# Design review: a helical minibinder against Legionella Maf

## The starting design and how it sat

The target was the septum formation protein Maf from Legionella, possibly just one domain of it, and the binder was a 94-residue miniprotein. All structures here were computed, and every effect on binding is a judgment drawn from a predicted interface, not a measurement.

Target sequence: MKSNQLLKIILASASPRRLQILQEHGLTASIIPAHIEESLQNGEEAKTYVTRLAREKTQAIIPLVGSENVDLIIAADTTVVYKNHILEKPHDFEDAHRMLRMLSGNVHKVYTGYALIFLPEQRWYINIGAVFWTQKKVF

Starting design: EEEEKEEEEELKKSKKKAKKFRKELKELEEIIKKAKKKGGEEDEEFIKDLKEKLYETLVNLIAFLFAPLESLKDSKDFKLKLFKKLKKKKKKKQ

Modelled complex:
Amino acid sequence: MKSNQLLKIILASASPRRLQILQEHGLTASIIPAHIEESLQNGEEAKTYVTRLAREKTQAIIPLVGSENVDLIIAADTTVVYKNHILEKPHDFEDAHRMLRMLSGNVHKVYTGYALIFLPEQRWYINIGAVFWTQKKVF
Amino acid sequence: EEEEKEEEEELKKSKKKAKKFRKELKELEEIIKKAKKKGGEEDEEFIKDLKEKLYETLVNLIAFLFAPLESLKDSKDFKLKLFKKLKKKKKKKQ
Repeated sequence: MKSNQLLKIILASASPRRLQILQEHGLTASIIPAHIEESLQNGEEAKTYVTRLAREKTQAIIPLVGSENVDLIIAADTTVVYKNHILEKPHDFEDAHRMLRMLSGNVHKVYTGYALIFLPEQRWYINIGAVFWTQKKVF
Repeated sequence: EEEEKEEEEELKKSKKKAKKFRKELKELEEIIKKAKKKGGEEDEEFIKDLKEKLYETLVNLIAFLFAPLESLKDSKDFKLKLFKKLKKKKKKKQ
């Protein structure tokens, strides 16, 4: 199968799901996973957190690719938020139970930060999307 | 039940908008390819304007793909991880 796509795109994410979404909508991309520090910084809001991670992932890839041969680098990051508290990956059963109790019967948010950098001029587009979800009561 | 219907409707709207941007993107790519075949320095400004439109369309497409569509899948994956950890605890207590 031959690609007629004008732009050569790198997805700076190890997420097969994000690549699949691009492919389902007619975009071809190669994956180069970005290895960055993903720790939440002290006092950092969720929106800032996900947009920073998306930006840092694209920045980490720039030295790994030849800018003349890559037109666009895309990265995205997502976090779950309840009442302005970021819910990170649960560490164990009790952490998962605590998080499920917090979400049960309540509305939570999912923020996705995304970053695009067009090369060689390094033109940035960084923004955020949010979706509100309700968890059915479980307790 | 009504919340699930609203989520599905939001996804459908996002997919329709993404389809529109995807169609627009293909059209712009075809126009740019044809303009490059014709050549000429006077077409350089025209091609530059088309590339700007292409970039804007691609940004809009990515915005619709990653914000609403990926956010729904990430929420479901997060909930599934929580339930899996709870099931492991129940099995150990048996």

The binder's second helix made most of the interface. Its L58, V59, I62 and F66 lay along a hydrophobic surface that included target L27, I74, L116 and F118. Binder E70, D74 and D77 paired with target R17 and R18, while binder F78, L82, F83 and L86 met the region around target M99 and L100. The first helix added contacts with target L6, H25 and T134.

Each candidate was made from the best design so far, the parent sequence, and compared with it. Substitutions always refer to the binder.

## The hydrophobic surfaces along the second helix

V59L+F83W+K85R had a negative predicted effect. In this second-helix set, V59 had rested against target F118 and Y125, F83 against target L100 and V138, and K85 had hydrogen-bonded to the backbone of target P90. All the replacements were larger, so crowding is plausible, but the candidate could not be placed reliably and no single cause emerged.

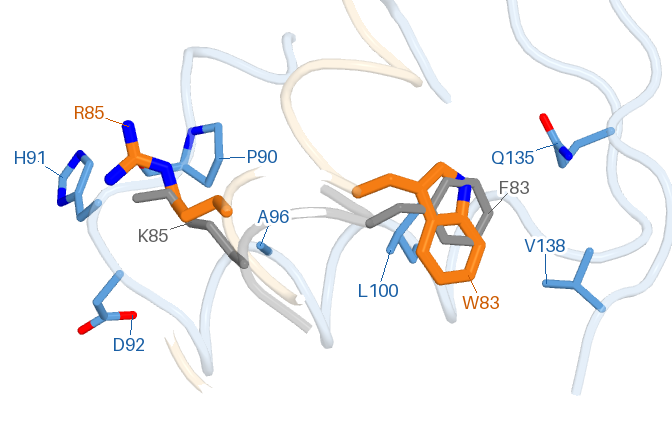
K85R and F83W near target P90, A96, L100 and V138, with old side chains in gray, new ones in orange and target residues in blue. In every panel, a dashed line is a polar contact in that particular model; the discussion ignores those that don't recur across predictions.

With R22D+F78L, predicted affinity fell. R22, on the first helix, had hydrogen-bonded to the backbone of target E24, and F78 had nestled among target V80, L87, M99 and L103. Aspartate may be unwelcome beside a glutamate, and leucine may underfill the phenylalanine's site, though the modelled complex was too uncertain to tell.

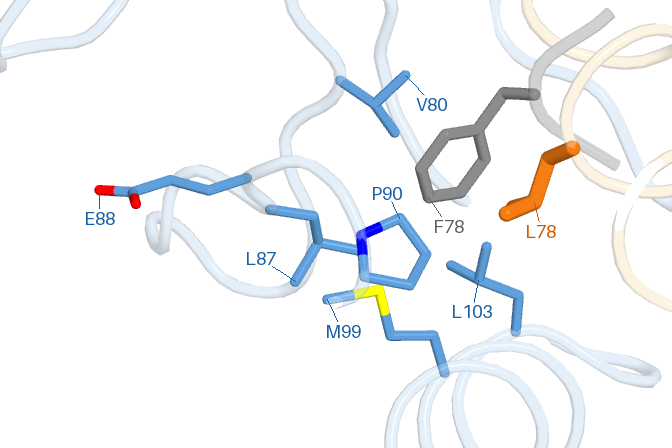
F78L among target V80, L87, M99 and L103.

E52Q+F83M left predicted affinity about the same. On the second helix, Q52 replaced a salt bridge to target R123 with a hydrogen bond, and M83 kept contact with target L100 but not V138. Neither the charge nor the ring appeared essential, and the parent sequence was retained.

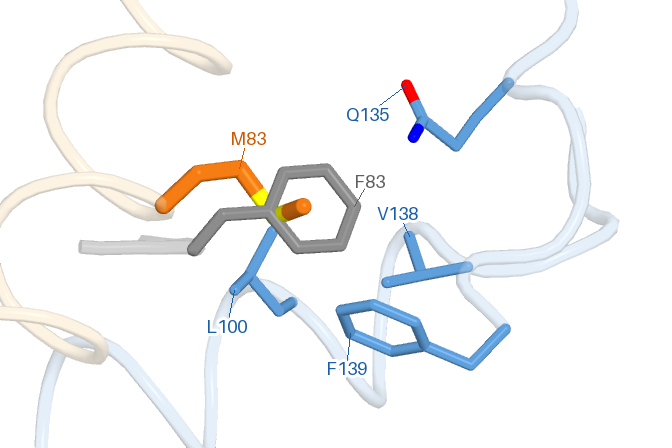
F83M near target L100 and V138.

For E3Q+A18Y+Y55V, the predicted effect was strongly negative. E3 had hydrogen-bonded to target T134, and A18, also on the first helix, had just grazed target H25. Y55, on the second, had covered target L7 and F118. Tyrosine might not fit at 18, or valine might be too short at 55, but there was no dependable structure to check.

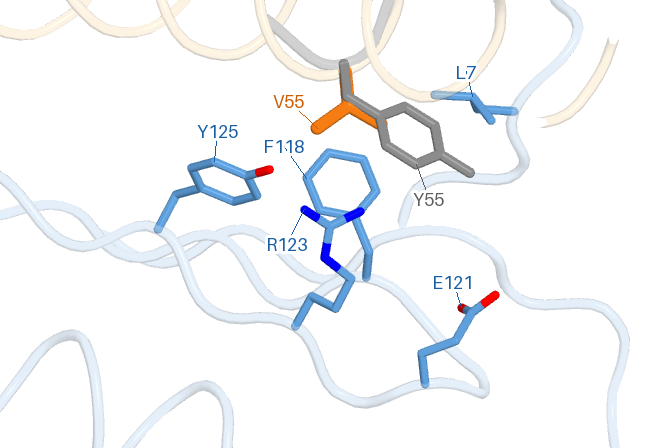
Y55V near target L7 and F118.

## The contacts around target H25 and the flanking sites

Predicted affinity rose with R22Q+K87R, which became the parent sequence. Q22 stayed against target H25 and moved its hydrogen bond from the backbone of target E24 to that of H25. Position 87, late in the second helix, had no consistent target contact either way. That makes the neutral amide at 22 the likelier contributor, although it was not tested alone.

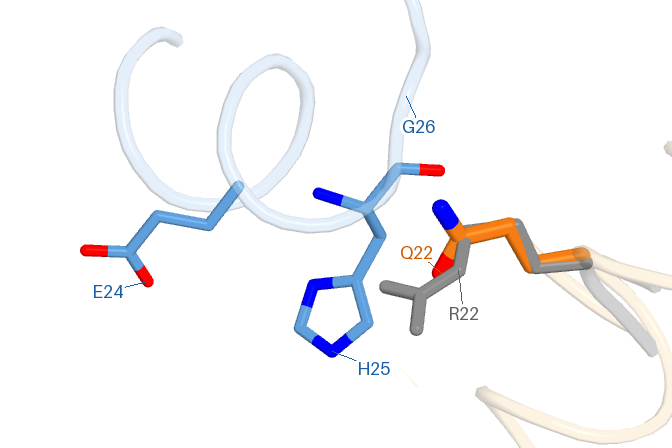
R22Q beside target E24 and H25.

E4S+I32F+L72W made no appreciable difference to predicted affinity and was not kept. Near the binder's N-terminus, S4 gave up a marginal contact with target K136. F32 touched target L6 and W72 touched target W133, as their predecessors had. Larger rings seemed to be accommodated without reaching new partners.

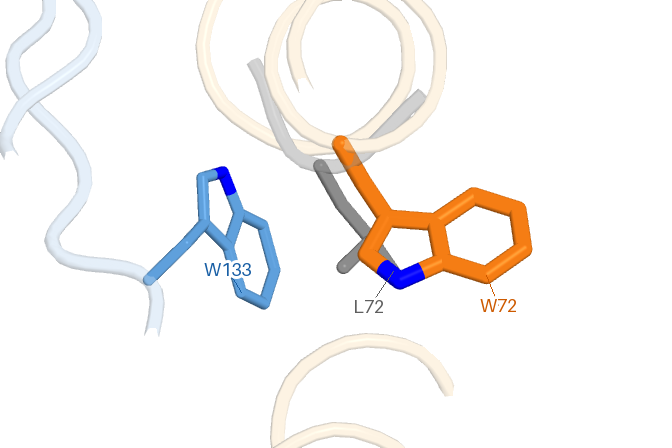
L72W against target W133.

The predicted effect of E56M+E70D was neutral, so the parent sequence stood. Midway along the second helix, M56 reached target Y125, where glutamate had made no lasting contact. D70 preserved the salt bridges to target R17 and R18 and added a hydrogen bond to target T78. A shorter acid could apparently serve these arginines.

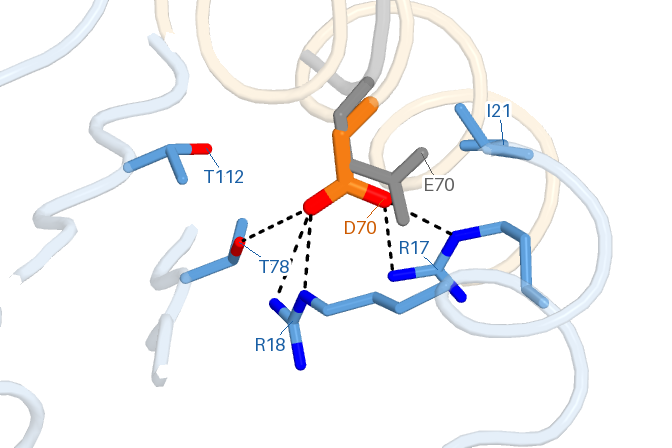
E70D with target R17, R18 and T78.

L58I+L65N had a positive predicted effect, and both second-helix substitutions were carried forward. I58 retained leucine's contacts with target L27, L72 and F118. N65 withdrew from target I21 and L22 but remained against H25, which binder L61 now also touched. A small polar residue may suit the histidine's surroundings, or isoleucine may fit its site better; the contacts did not settle which.

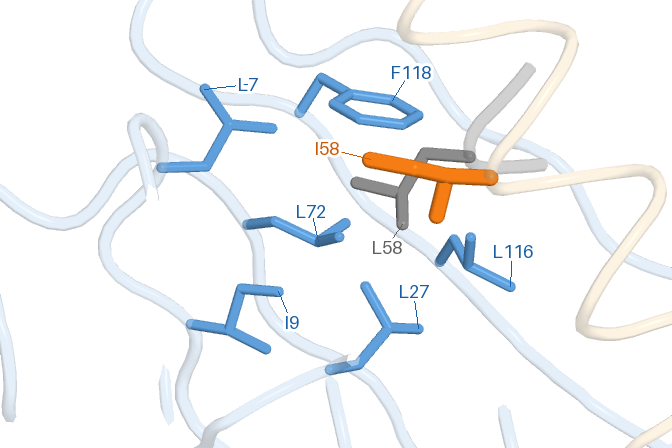
L58I among target L27, L72 and F118.

## The target's M99 region and C-terminal loop

Predicted affinity fell sharply with A18Y+Y55V+K85L. In the parent sequence, A18 sat against target H25, Y55 against target F118, and K85 along target P90, D92 and A96. Leucine would remove a positive charge beside that aspartate, though no convincing complex was obtained. A18Y and Y55V had now shared two large predicted losses, which cast suspicion on the pair without separating them.

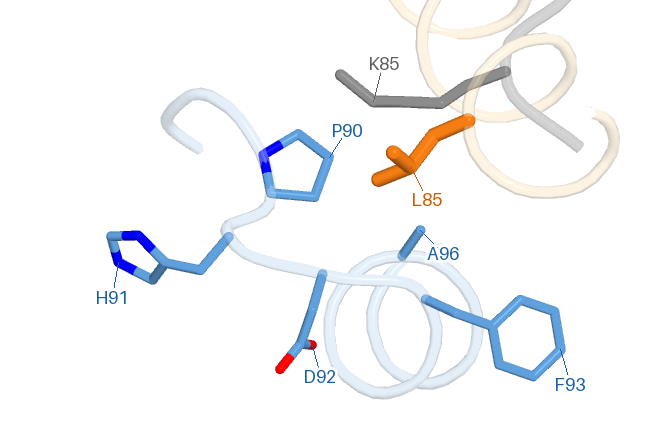
K85L near target P90, D92 and A96.

A67N+L82M also had a strongly negative predicted effect. A67 had lain against target T112 and hydrogen-bonded to it through the binder backbone, an approach that may leave little room for asparagine. L82 had sat among target P90, A96, M99 and L100, where flexible methionine might fit less well. The candidate's position on the target was unresolved, so both explanations are tentative.

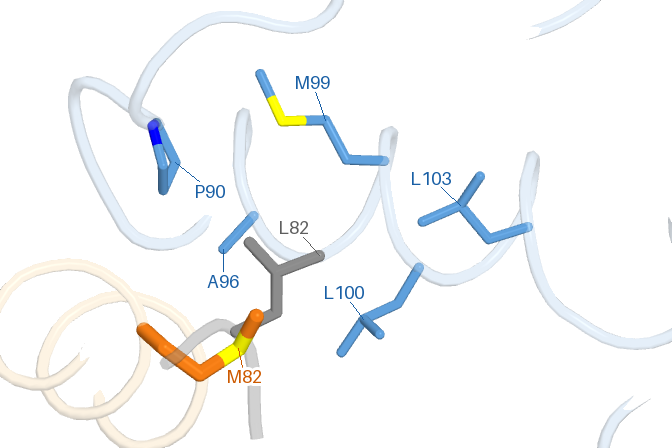
L82M, laid onto the earlier design's pose, among target P90, A96, M99 and L100.

E3K+K79L brought a steep fall in predicted affinity. E3 had hydrogen-bonded to the backbone of target K136 and K137, whereas K3 only brushed target T134. On the second helix, L79 leaned on target Q135 in place of lysine's faint contacts with target H108 and T134. Reversing the charge beside a lysine-rich loop is the more evident explanation, but L79 may have contributed.

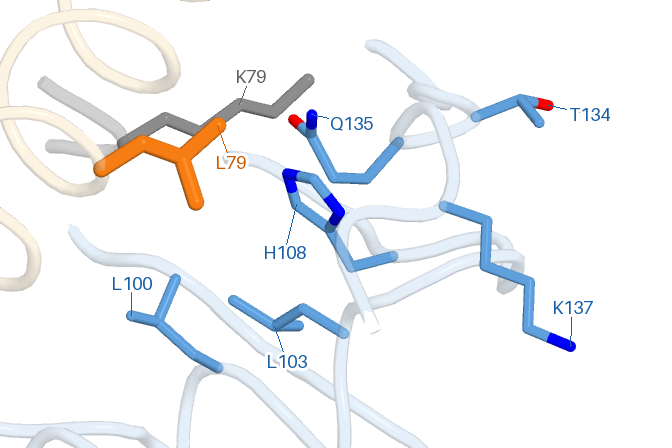
K79L near target H108, T134 and Q135.

For E29L+K79W, the predicted effect was again strongly negative, with no trustworthy placement. E29, on the first helix, had hydrogen-bonded to the backbone of target L6, which a leucine side chain cannot do. Tryptophan added considerable bulk where K79 had scarcely met the target. Either change could have been responsible.

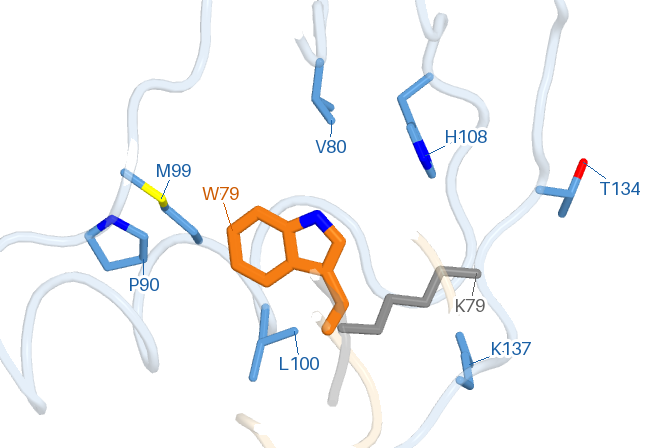
K79W near target H108 and T134.

## The target's arginine pair and neighbouring strands

With P68L+E70D+S75R, predicted affinity dropped far below that of the parent sequence. Along the second helix, P68 had touched target A130, E70 had paired with target R17 and R18, and S75 had hydrogen-bonded to target H108. The new arrangement could not be modelled with confidence. Since E70D had been tolerated in an earlier background, the lost proline or the bulky arginine seems the likelier cause.

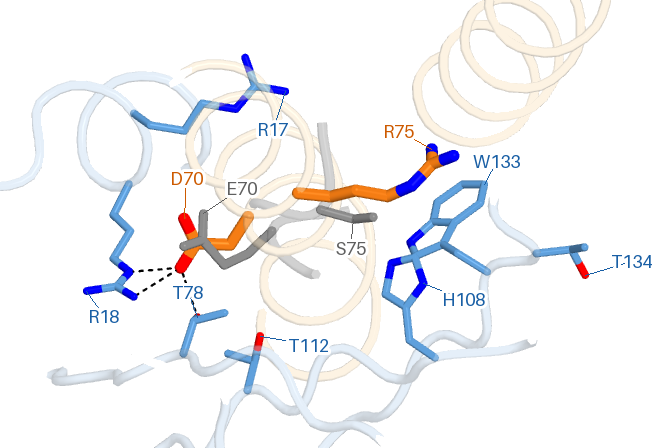
E70D and S75R with target R17, R18 and H108.

K73Y+S75A+L82I raised predicted affinity and became the parent sequence. Y73 kept contact with target R17 and I21, plausibly with less repulsion from the arginine than lysine had. A75 exchanged the hydrogen bond to target H108 for contact with target F132. I82 held on to target A96 and M99, left P90 and L100, and reached F139. Nearby, binder K85 gained a hydrogen bond to the backbone of target H91. The gain belongs to the set as a whole.

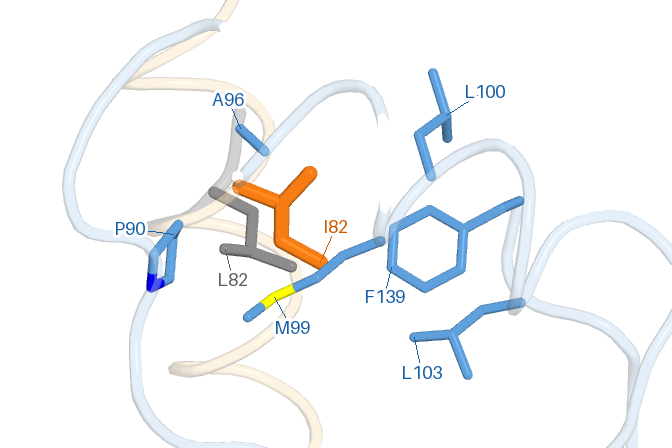
L82I among target A96, M99 and F139.

The predicted effect of L69I+S71V was strongly negative. I69 touched target I21 just as leucine had. V71 made broader contact with the target, including V110, T112 and V131, but lost serine's hydrogen bonds to T112 and the V110 backbone. Covering those polar groups without a hydroxyl to satisfy them probably cost more than the added contact returned. Both replacements are also β-branched, which helices tend to disfavor.

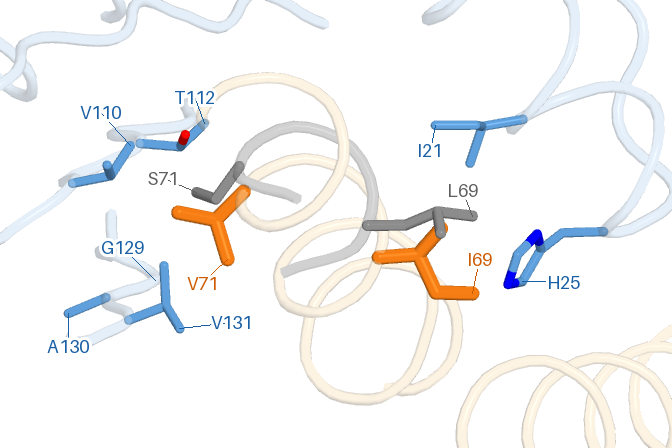
S71V and L69I with target I21, V110, T112 and V131.

## The patch around target F118 and E121

E10Q+Y55K increased predicted affinity, and both substitutions were kept. Q10, on the first helix, made only a glancing contact with target V131. K55 lost tyrosine's contact with target L7, stayed against F118 and formed a salt bridge with E121, despite lying near the positive R123. Binder E3 also gained hydrogen bonds to the backbone of target Q135 and K136. Position 55 evidently did not need a ring, and lysine may have suited it by combining a long aliphatic stem with a charged tip.

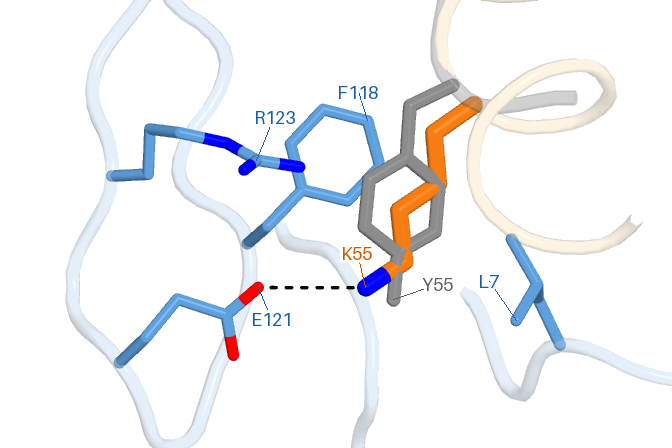
Y55K with target F118, E121 and R123.

## The final design and what the target wants

The best design overall carried E10Q+R22Q+Y55K+L58I+L65N+K73Y+S75A+L82I+K87R. Its interface was modelled with confidence, and its predicted affinity was far above that of the starting design.

Final design: EEEEKEEEEQLKKSKKKAKKFQKELKELEEIIKKAKKKGGEEDEEFIKDLKEKLKETIVNLIAFNFAPLESLYDAKDFKLKIFKKLRKKKKKKQ

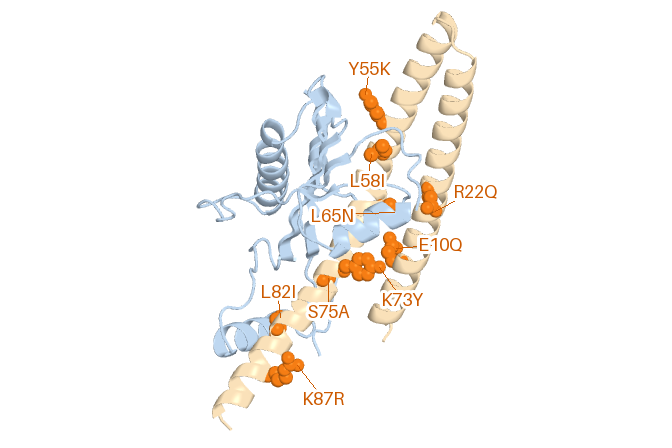
The whole final complex, with the target in pale blue, the binder in pale orange and the side chains that differ from the start as orange spheres.

The predictions favor a long helix with hydrophobic side chains at binder positions 58, 59, 62 and 66, covering the target surface from F118 to I21. A second group, binder F78, I82, F83 and L86, covers the region around target A96 and M99, with methionine tolerated at 83. Between these groups, the models favor acids at 70, 74 and 77 facing target R17 and R18, a small residue at 67, and a serine at 71 bonded to target V110 and T112. Binder positions 62, 66, 74, 77 and 86 were never varied, so their roles rest on modelled contacts alone.

At the edges, the predictions favor binder E3 and E29 for bonding to the target backbone, neutral amides at 22 and 65 beside target H25, lysine at 55 near target E121, and tyrosine at 73 against target R17 and I21. They argue against losing the hydroxyl at 71, placing a positive charge at 3, combining A18Y with Y55V, or putting large side chains at 75 or hydrophobic ones at 79. Every substitution was tested in combination, so these are leads rather than isolated effects.